Interviewer: The target is the VaFE repeat-containing surface-anchored protein from Corynebacterium, possibly just one domain of it.

Target sequence: PKISTNADFANGATQVVAGAQVNDTVTYENLVPGKEYTLFAELISKEDGKTVLGKGEKTFTPESANGEVVVTITVDESVKEPVEAAVAFEELTSVEVNDKGEDTPGTDSEKPNHIAEHKDIN

Starting minibinder: SRLSKAEFEELFDELDDIYQELRRLQAAGGKDEKDERRARLAKAFIEILRRMLAAGGRENEKIRRRIRRRMRRLRRIGGTEVDAALEAIEKLMQ

In silico complex, binder last:
């Protein structure tokens, strides 16, 4: 499986202020239809490449192996100054399947299977 | 009466929406002015769980596992009334 961010986020030209909601459209490939996945997203400042400006979480059950899902990231109220550029980092997990698409009915929800990630600053 | 597969999916989506709002309220801080809204949302969440169990969710192992995942999420939000209600729901799924 693979995930990637849409073109708007790939450009990274987003002004980010406290309390803003950023809709991160994530394209996925080779998921198992009918299985439950959870997508975690962080909005990362491009000014230092490491400061987390906000987080989002979306649980979904894809109808097709390839498609799109939107996760909403809310910028933390503690962000004091506008940030001129940000990028989204994402991790996709599942407790129902592993990264090979095999059923994992005994998986602990506190330790879900890692499926895919997107953490490219560029 | 029993719910269809599609109707269960709609209820799981609603649980997830409520959870996202509860997380947002928790991250915003400030207890007094938002305690009533948090309580109403938590109650709505619990009522959806009960509806799913009454409508065939107890008998389906996959549905039960998915319900337990949502229960763990709500327990992380916390609250004494939440804990008691979730314990009662867990006993129904035994």
């Amino acid at each position: 499986p693979k995930i990637s961010t849409n073109a708007d986020f790939a450009n990274g030209a987003t002004q980010v202020v406290a309390g803003a909601q950023v809709n991160d459209t994530v394209t996925y490939e080779n998921l198992v239809p009918g299985k439950e996945y959870t997508l975690f997203a962080e909005l990362i400042s491009k000014e230092d490449g490491k400061t987390v400006l906000g987080k989002g979480e979306k649980t979904f059950t894809p109808e097709s192996a390839n498609g799109e899902v939107v996760v909403t990231i809310t910028v933390d109220e503690s962000v004091k100054e506008p940030v001129e550029a940000a990028v989204a980092f994402e991790e996709l997990t599942s407790v129902e399947v592993n990264d090979k698409g095999e059923d994992t009915p005994g998986t602990d929800s506190e330790k879900p299977n890692h499926i895919a990630e997107h953490k490219d600053i560029n | 009466s029993r719910l269809s597969k599609a109707e269960f999916e709609e209820l799981f989506d609603e649980l997830d929406d409520i959870y996202q709002e509860l997380r947002r309220l928790q991250a915003a801080g400030g207890k007094d002015e938002k305690d009533e809204r948090r309580a109403r949302l938590a109650k709505a969440f619990i009522e959806i769980l009960r509806r799913m169990l009454a409508a065939g969710g107890r008998e389906n192992e996959k549905i039960r596992r998915r319900i337990r995942r949502r229960m763990r999420r709500l327990r992380r939000i916390g609250g004494t009334e939440v804990d008691a209600a979730l314990e009662a729901i867990e006993k129904l799924m035994q």

Designer: All structures and effects here come from comparing computer predictions, not from measurements.

Interviewer: What do glutamine in place of the binder's Arg23 and threonine in place of its Arg69 do?

Designer: Computed binding goes up sharply, and this mutant becomes the template, the design that further substitutions build on. The starting design has no reliable placement on the target, but this one does. Thr69, in helix 3, grazes the target's Thr38, Val95 and Ser109, while Gln23, in helix 1, makes no lasting contact. A shorter side chain at 69 may let the helix settle closer, though either substitution could be responsible.

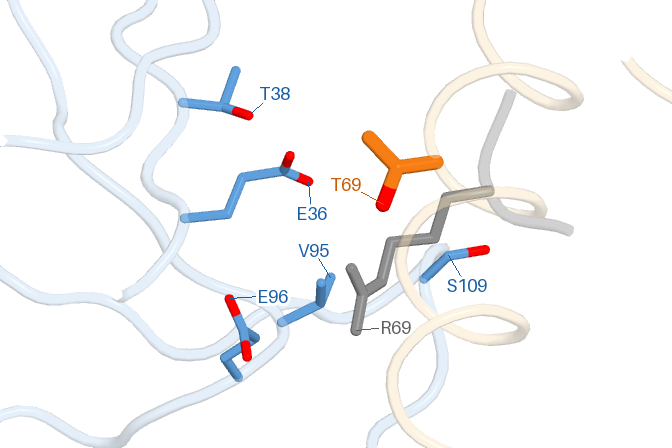
Threonine (orange) in place of Arg69 (gray), with target residues in blue, including Thr38, Val95 and Ser109. Throughout, dashed lines are the polar contacts of just the one model drawn; the text follows the consensus of the predictions, so the two can differ.

Interviewer: And lysine in place of Arg65, with histidine in place of Arg73?

Designer: Computed binding drops steeply, leaving no dependable pose. In the template, Arg65 hydrogen-bonds to the target's backbone at Val95, Glu96 and Thr104 and pairs with its Asp103. Arg73 bonds to the target's Thr38, Thr59 and Glu57. Lysine keeps the charge but lacks arginine's broad, flat hydrogen-bonding group, which may matter at 65.

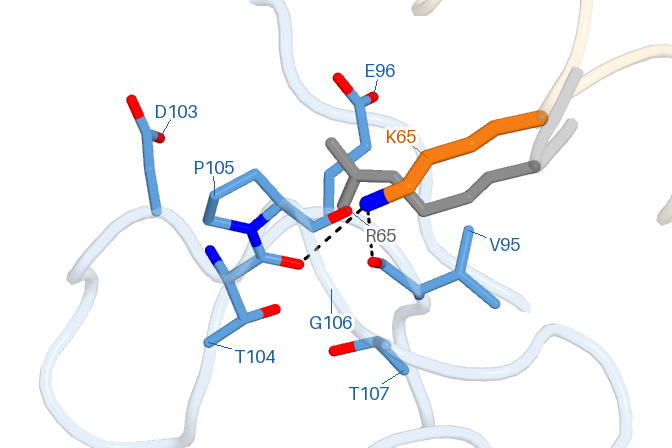
Lysine in place of Arg65, with target Val95, Glu96, Asp103 and Thr104.

Interviewer: What about glycine in place of Arg66 and lysine in place of Arg72?

Designer: The pair is predicted to be very damaging, and the placement becomes uncertain. Arg66 forms a salt bridge with the target's Glu36, while Arg72 bonds to the backbone of its Ser109 and rests against Glu110. Glycine cannot make that bridge and may also loosen helix 3.

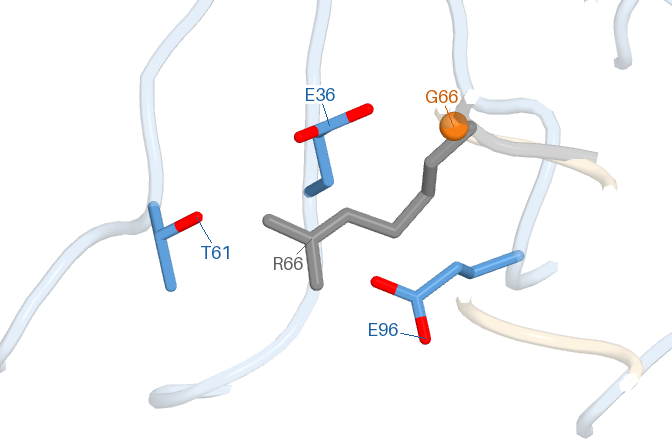
Glycine in place of Arg66, overlaid on the template's pose, with target Glu36 and Glu96.

Interviewer: Serine in place of Arg24, plus histidine in place of Arg65?

Designer: By the model, this mutant is far less likely to bind, with no settled position. Arg24 only brushes the target's Gln21, so I suspect the substitution at 65. Histidine is probably too short to reach the backbone groups that arginine holds.

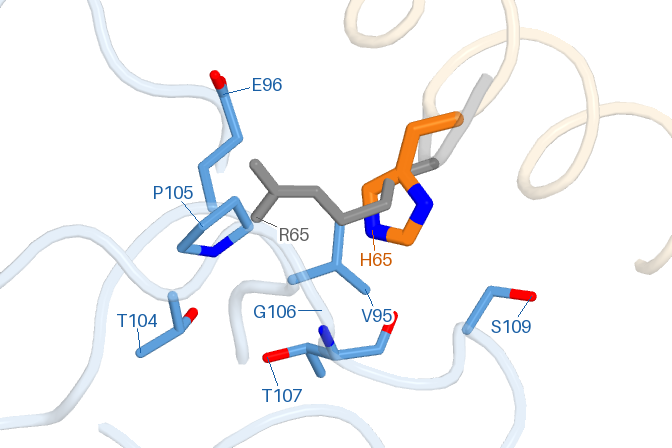
Histidine in place of Arg65, with target Val95, Glu96 and Thr104.

Interviewer: How does proline in place of Glu61 fare with glutamate in place of Ala88?

Designer: Computed binding falls a long way, and no trustworthy pose remains. Ala88, in helix 4, has no regular target contact. Glu61, early in helix 3, lies against the target's Pro105 and hydrogen-bonds to the Gly106 backbone, a bond proline's side chain cannot make.

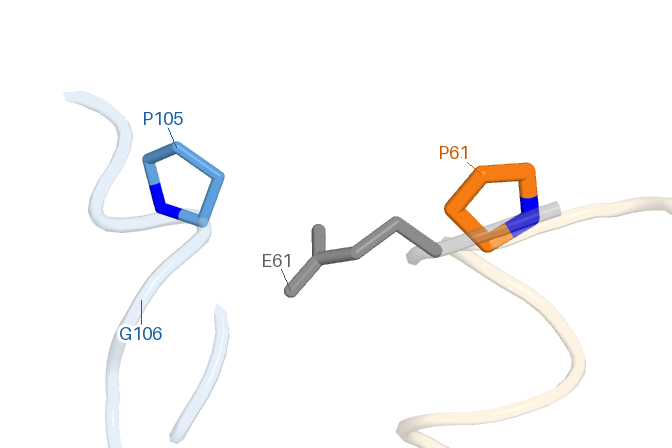
Proline in place of Glu61, with target Pro105 and Gly106.

Interviewer: Take valine in place of Arg66 and tryptophan in place of Arg72.

Designer: They are predicted to be severely damaging, and the model cannot place the binder with confidence. Both remove positive charge, beside the target's Glu36 and Glu110 respectively. Hydrophobic bulk seems a poor replacement next to these acids.

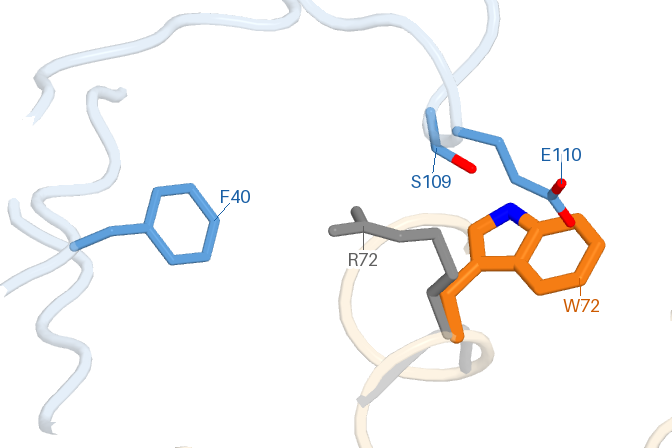
Tryptophan in place of Arg72, overlaid on the template's pose, with target Phe40, Ser109 and Glu110.

Interviewer: What happens with lysine in place of Gln20 and tyrosine in place of Arg73?

Designer: Computed binding goes far down, without a reliable pose. Gln20 merely skims the target's Thr72, whereas Arg73 lies across the strands carrying its Thr38, Glu57 and Thr59. A rigid ring, whether tyrosine or histidine, may fit poorly there.

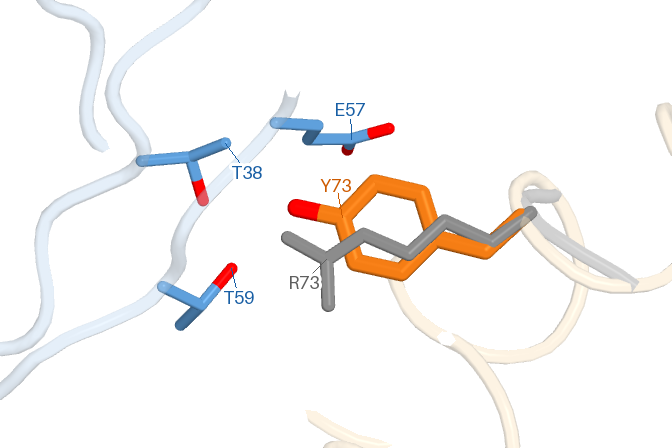
Tyrosine in place of Arg73, overlaid on the template's pose, with target Thr38, Glu57 and Thr59.

Interviewer: And isoleucine in place of Arg68, with glutamine in place of Arg72?

Designer: The model rates this mutant less likely to bind, though it keeps a pose. Ile68 sits more firmly on the target's Ser109 than arginine does, and Gln72 bonds to the backbone of Glu110 instead of Ser109. Helix 1 gains contacts, but Glu61 loses the target's Pro105 and Gly106, and Arg65 its bond to Val95. That looser hold on the loop may explain the decline.

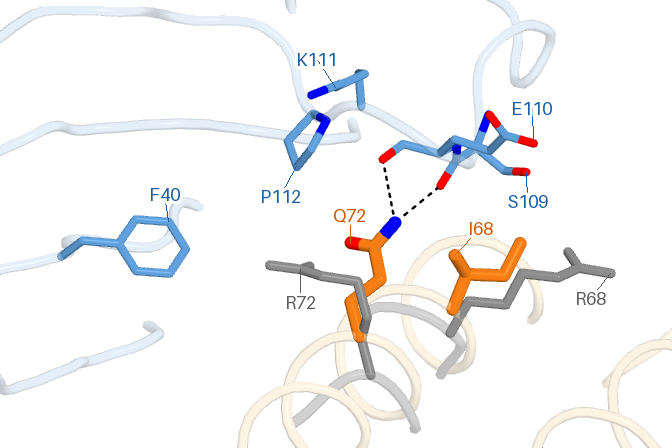
Glutamine in place of Arg72 and isoleucine in place of Arg68, with target Ser109 and Glu110.

Interviewer: What of leucine in place of Ile46 and leucine in place of Lys62?

Designer: They are predicted to be strongly advantageous, and this becomes the template. Position 46, in helix 2, has no steady contact either way. Lys62 pairs with the target's Asp103 but sits near its Lys35, so leucine may relieve repulsion while nestling against Glu96. The binder's Arg72 now lies on the target's Phe40 and takes over the Glu57 salt bridge from Arg73.

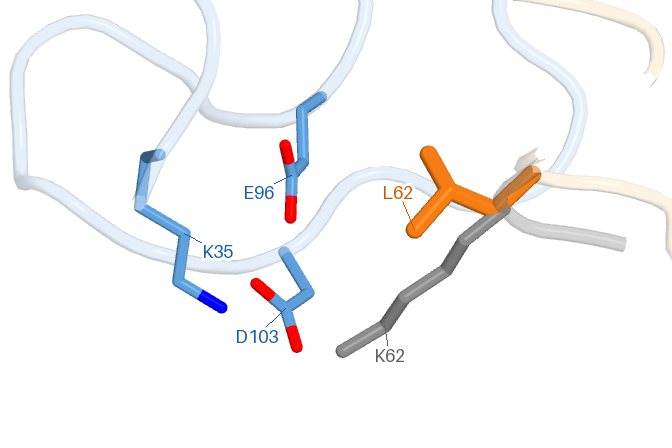
Leucine in place of Lys62, with target Lys35, Glu96 and Asp103.

Interviewer: Suppose proline in place of Glu61 comes with alanine in place of Glu87.

Designer: Computed binding drops heavily, and the pose is unresolved. Glu87 makes no lasting contact. Proline at 61 has now fared badly with different partners, which points to the loss of glutamate's hold on the target's Pro105 and Gly106.

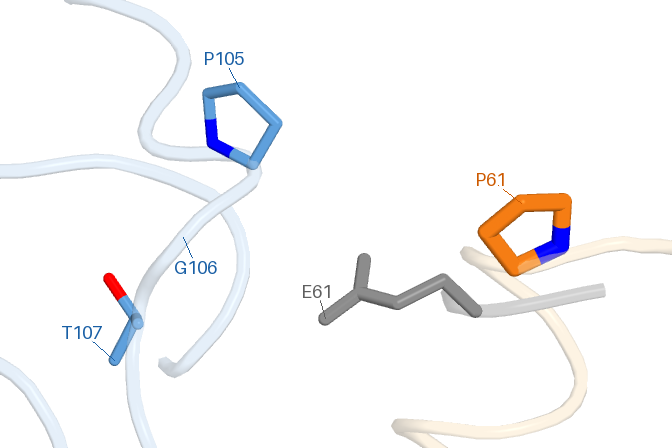
Proline in place of Glu61, with target Pro105, Gly106 and Thr107.

Interviewer: How about arginine in place of Leu62 and lysine in place of Arg72?

Designer: This mutant is much less likely to bind, by the model. Arg62 adds a salt bridge to the target's Glu96 and a bond to the Gly34 backbone. Lys72 keeps the target's Ser109 and Glu110 but loses Phe40 and Glu57, and Arg65 stops resting on Val95. The new polar contacts apparently do not make up for those losses.

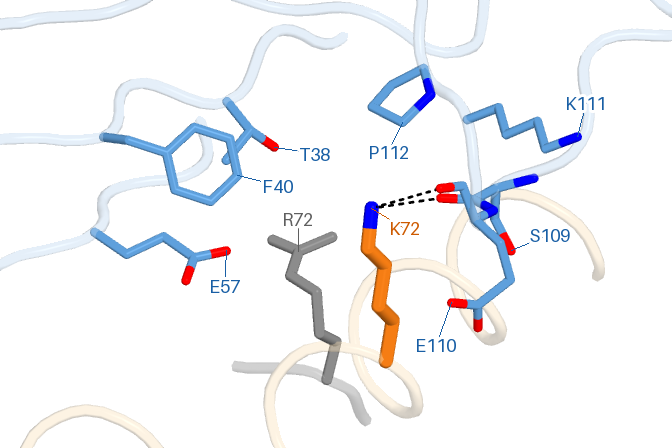
Lysine in place of Arg72, with target Phe40, Glu57, Ser109 and Glu110.

Interviewer: And proline in place of Asp32, with alanine in place of Arg73?

Designer: Computed binding goes up greatly, making this the template. Loop position 32 has no steady contact before or after. Ala73 gives up the bond to the target's Thr59 and only grazes Glu57, but the binder's Gln23 and Arg24 gain hydrogen bonds to Gln21, and Gln23 also to the Glu57 backbone. A small residue may make room for helix 1 where rings would not, or proline may steady the loop.

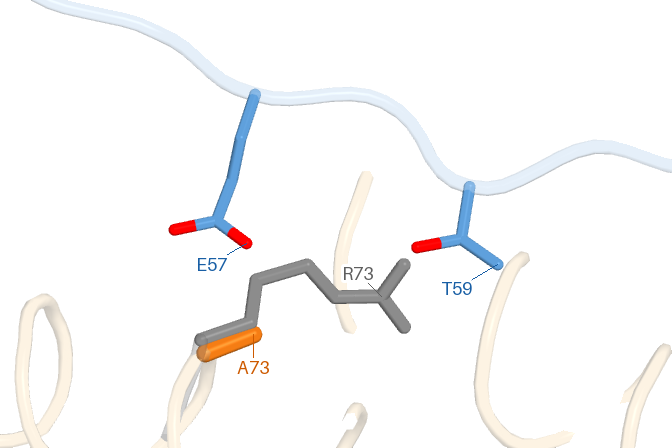
Alanine in place of Arg73, with target Glu57 and Thr59.

Interviewer: What follows from histidine in place of Arg66 and asparagine in place of Arg72?

Designer: The prediction is heavy damage and no secure placement. Both side chains are shorter and largely uncharged, so they probably cannot keep the salt bridges to the target's Glu36 and Glu57.

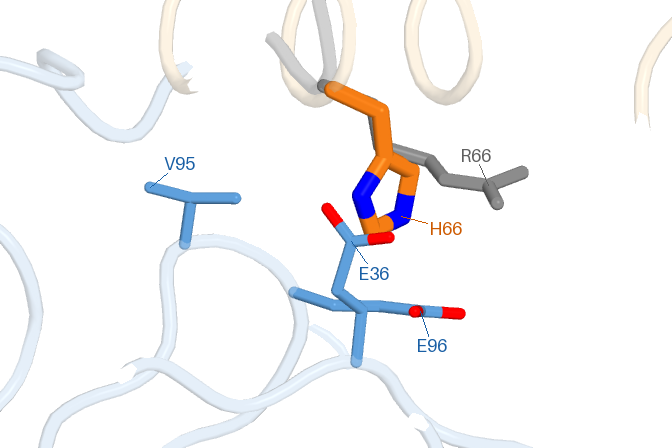
Histidine in place of Arg66, overlaid on the template's pose, with target Glu36 and Glu96.

Interviewer: Phenylalanine in place of both Arg68 and Arg70?

Designer: By the model, binding becomes far less likely, with no clear pose. Arg68 hardly reaches the target's Ser109, but Arg70 pairs with its Glu36. Losing that charge is a plausible cause, though the added rings could also interfere.

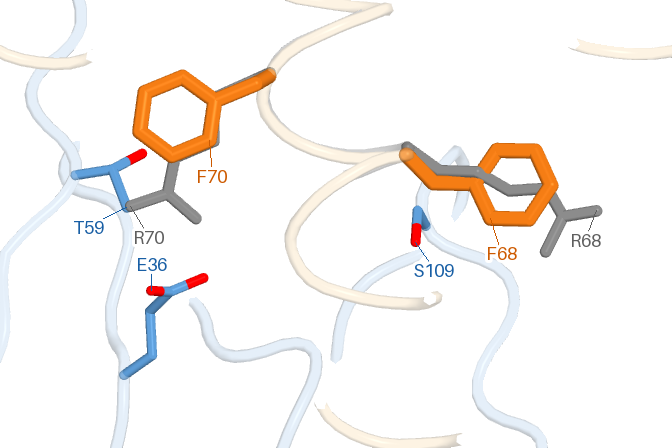
Phenylalanine in place of Arg70 and Arg68, overlaid on the template's pose, with target Glu36 and Ser109.

Interviewer: What about lysine in place of Arg66 and serine in place of Thr69?

Designer: Computed binding goes down, though a pose survives. Lys66 still touches the target's Glu36, but its salt bridge moves to Glu96, and Ser69 no longer brushes Thr59. The binder's Arg72 trades Phe40 and Glu57 for a bridge to Glu110, Arg76 moves onto Phe40, and Gly30 loses the target's Glu77. Even conservative substitutions seem to shift the fit.

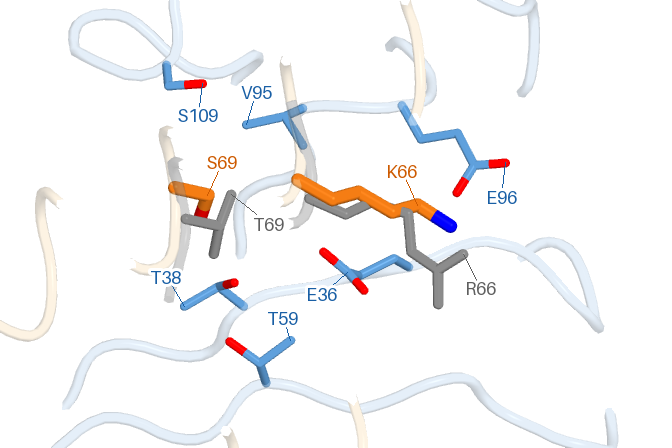
Lysine in place of Arg66 and serine in place of Thr69, with target Glu36, Thr38, Thr59 and Glu96.

Interviewer: And isoleucine in place of Glu61, with glutamate in place of Leu62?

Designer: These are predicted to be highly damaging, leaving the placement in doubt. Isoleucine's side chain cannot hydrogen-bond to the target's Gly106, and glutamate would put negative charge where leucine meets the target's Glu96. Either could explain it.

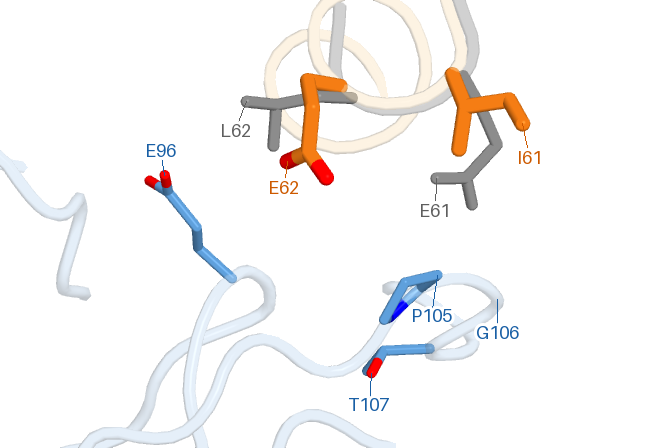
Isoleucine in place of Glu61 and glutamate in place of Leu62, overlaid on the template's pose, with target Glu96, Pro105 and Gly106.

Interviewer: How do phenylalanine in place of Tyr19 and leucine in place of Arg72 fare?

Designer: Computed binding plunges, and no convincing pose emerges. Tyr19 leans on the target's Glu57, and phenylalanine removes only its hydroxyl. Leu72 might still touch the target's Phe40 but cannot pair with Glu57, making it the likelier cause.

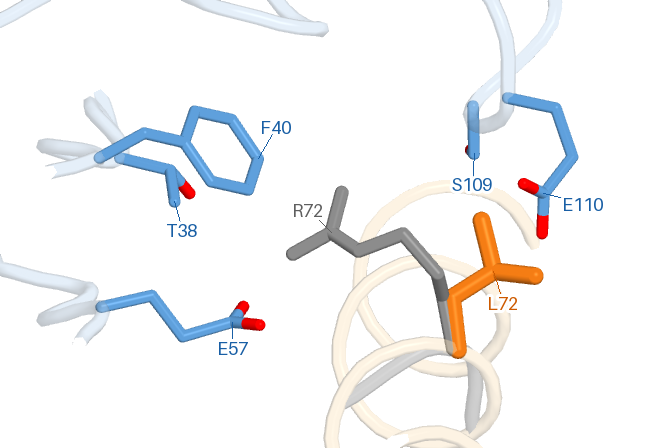
Leucine in place of Arg72, overlaid on the template's pose, with target Phe40, Glu57 and Glu110.

Interviewer: Which design comes out best?

Designer: The template carrying Gln23, Pro32, Leu46, Leu62, Thr69 and Ala73. It has a confidently modelled interface and is predicted to be far more likely to bind than the starting design.

Final sequence: SRLSKAEFEELFDELDDIYQELQRLQAAGGKPEKDERRARLAKAFLEILRRMLAAGGRENELIRRRIRTRMRALRRIGGTEVDAALEAIEKLMQ

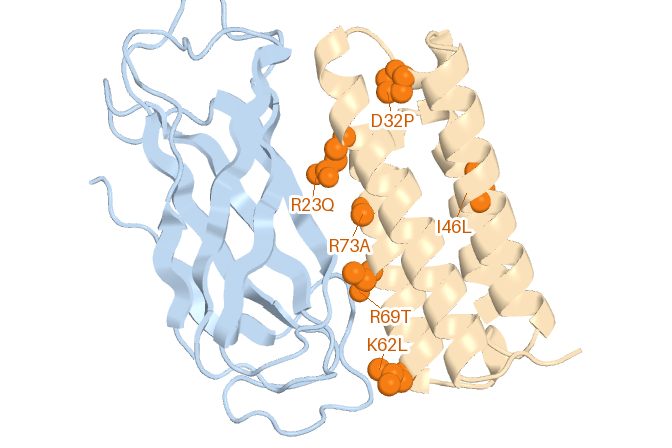
The final complex, with the target pale blue, the binder pale orange and side chains that differ from the start as orange spheres.

Interviewer: What does this target want from a binder?

Designer: The predictions favor a helix whose arginines meet the target's acids and exposed backbone. Binder Arg66 and Arg70 pair with Glu36, Arg72 and Arg76 with Glu57, and Arg75 with Glu110, while Arg72 also covers Phe40. Binder Arg65 holds the target's backbone at Val95 and Thr104, and Glu61 holds it at Gly106. Between these, the predictions favor uncharged residues: leucine at 62, threonine at 69 and alanine at 73. Helix 1 adds contacts with the target's Gln21, Glu57 and Thr74.

They disfavor replacing Glu61, Arg65, Arg66 or Arg72, even swapping those arginines for lysine, and also charge at 62 or rings at 73. Because substitutions always come in pairs, each preference for a single position remains an inference.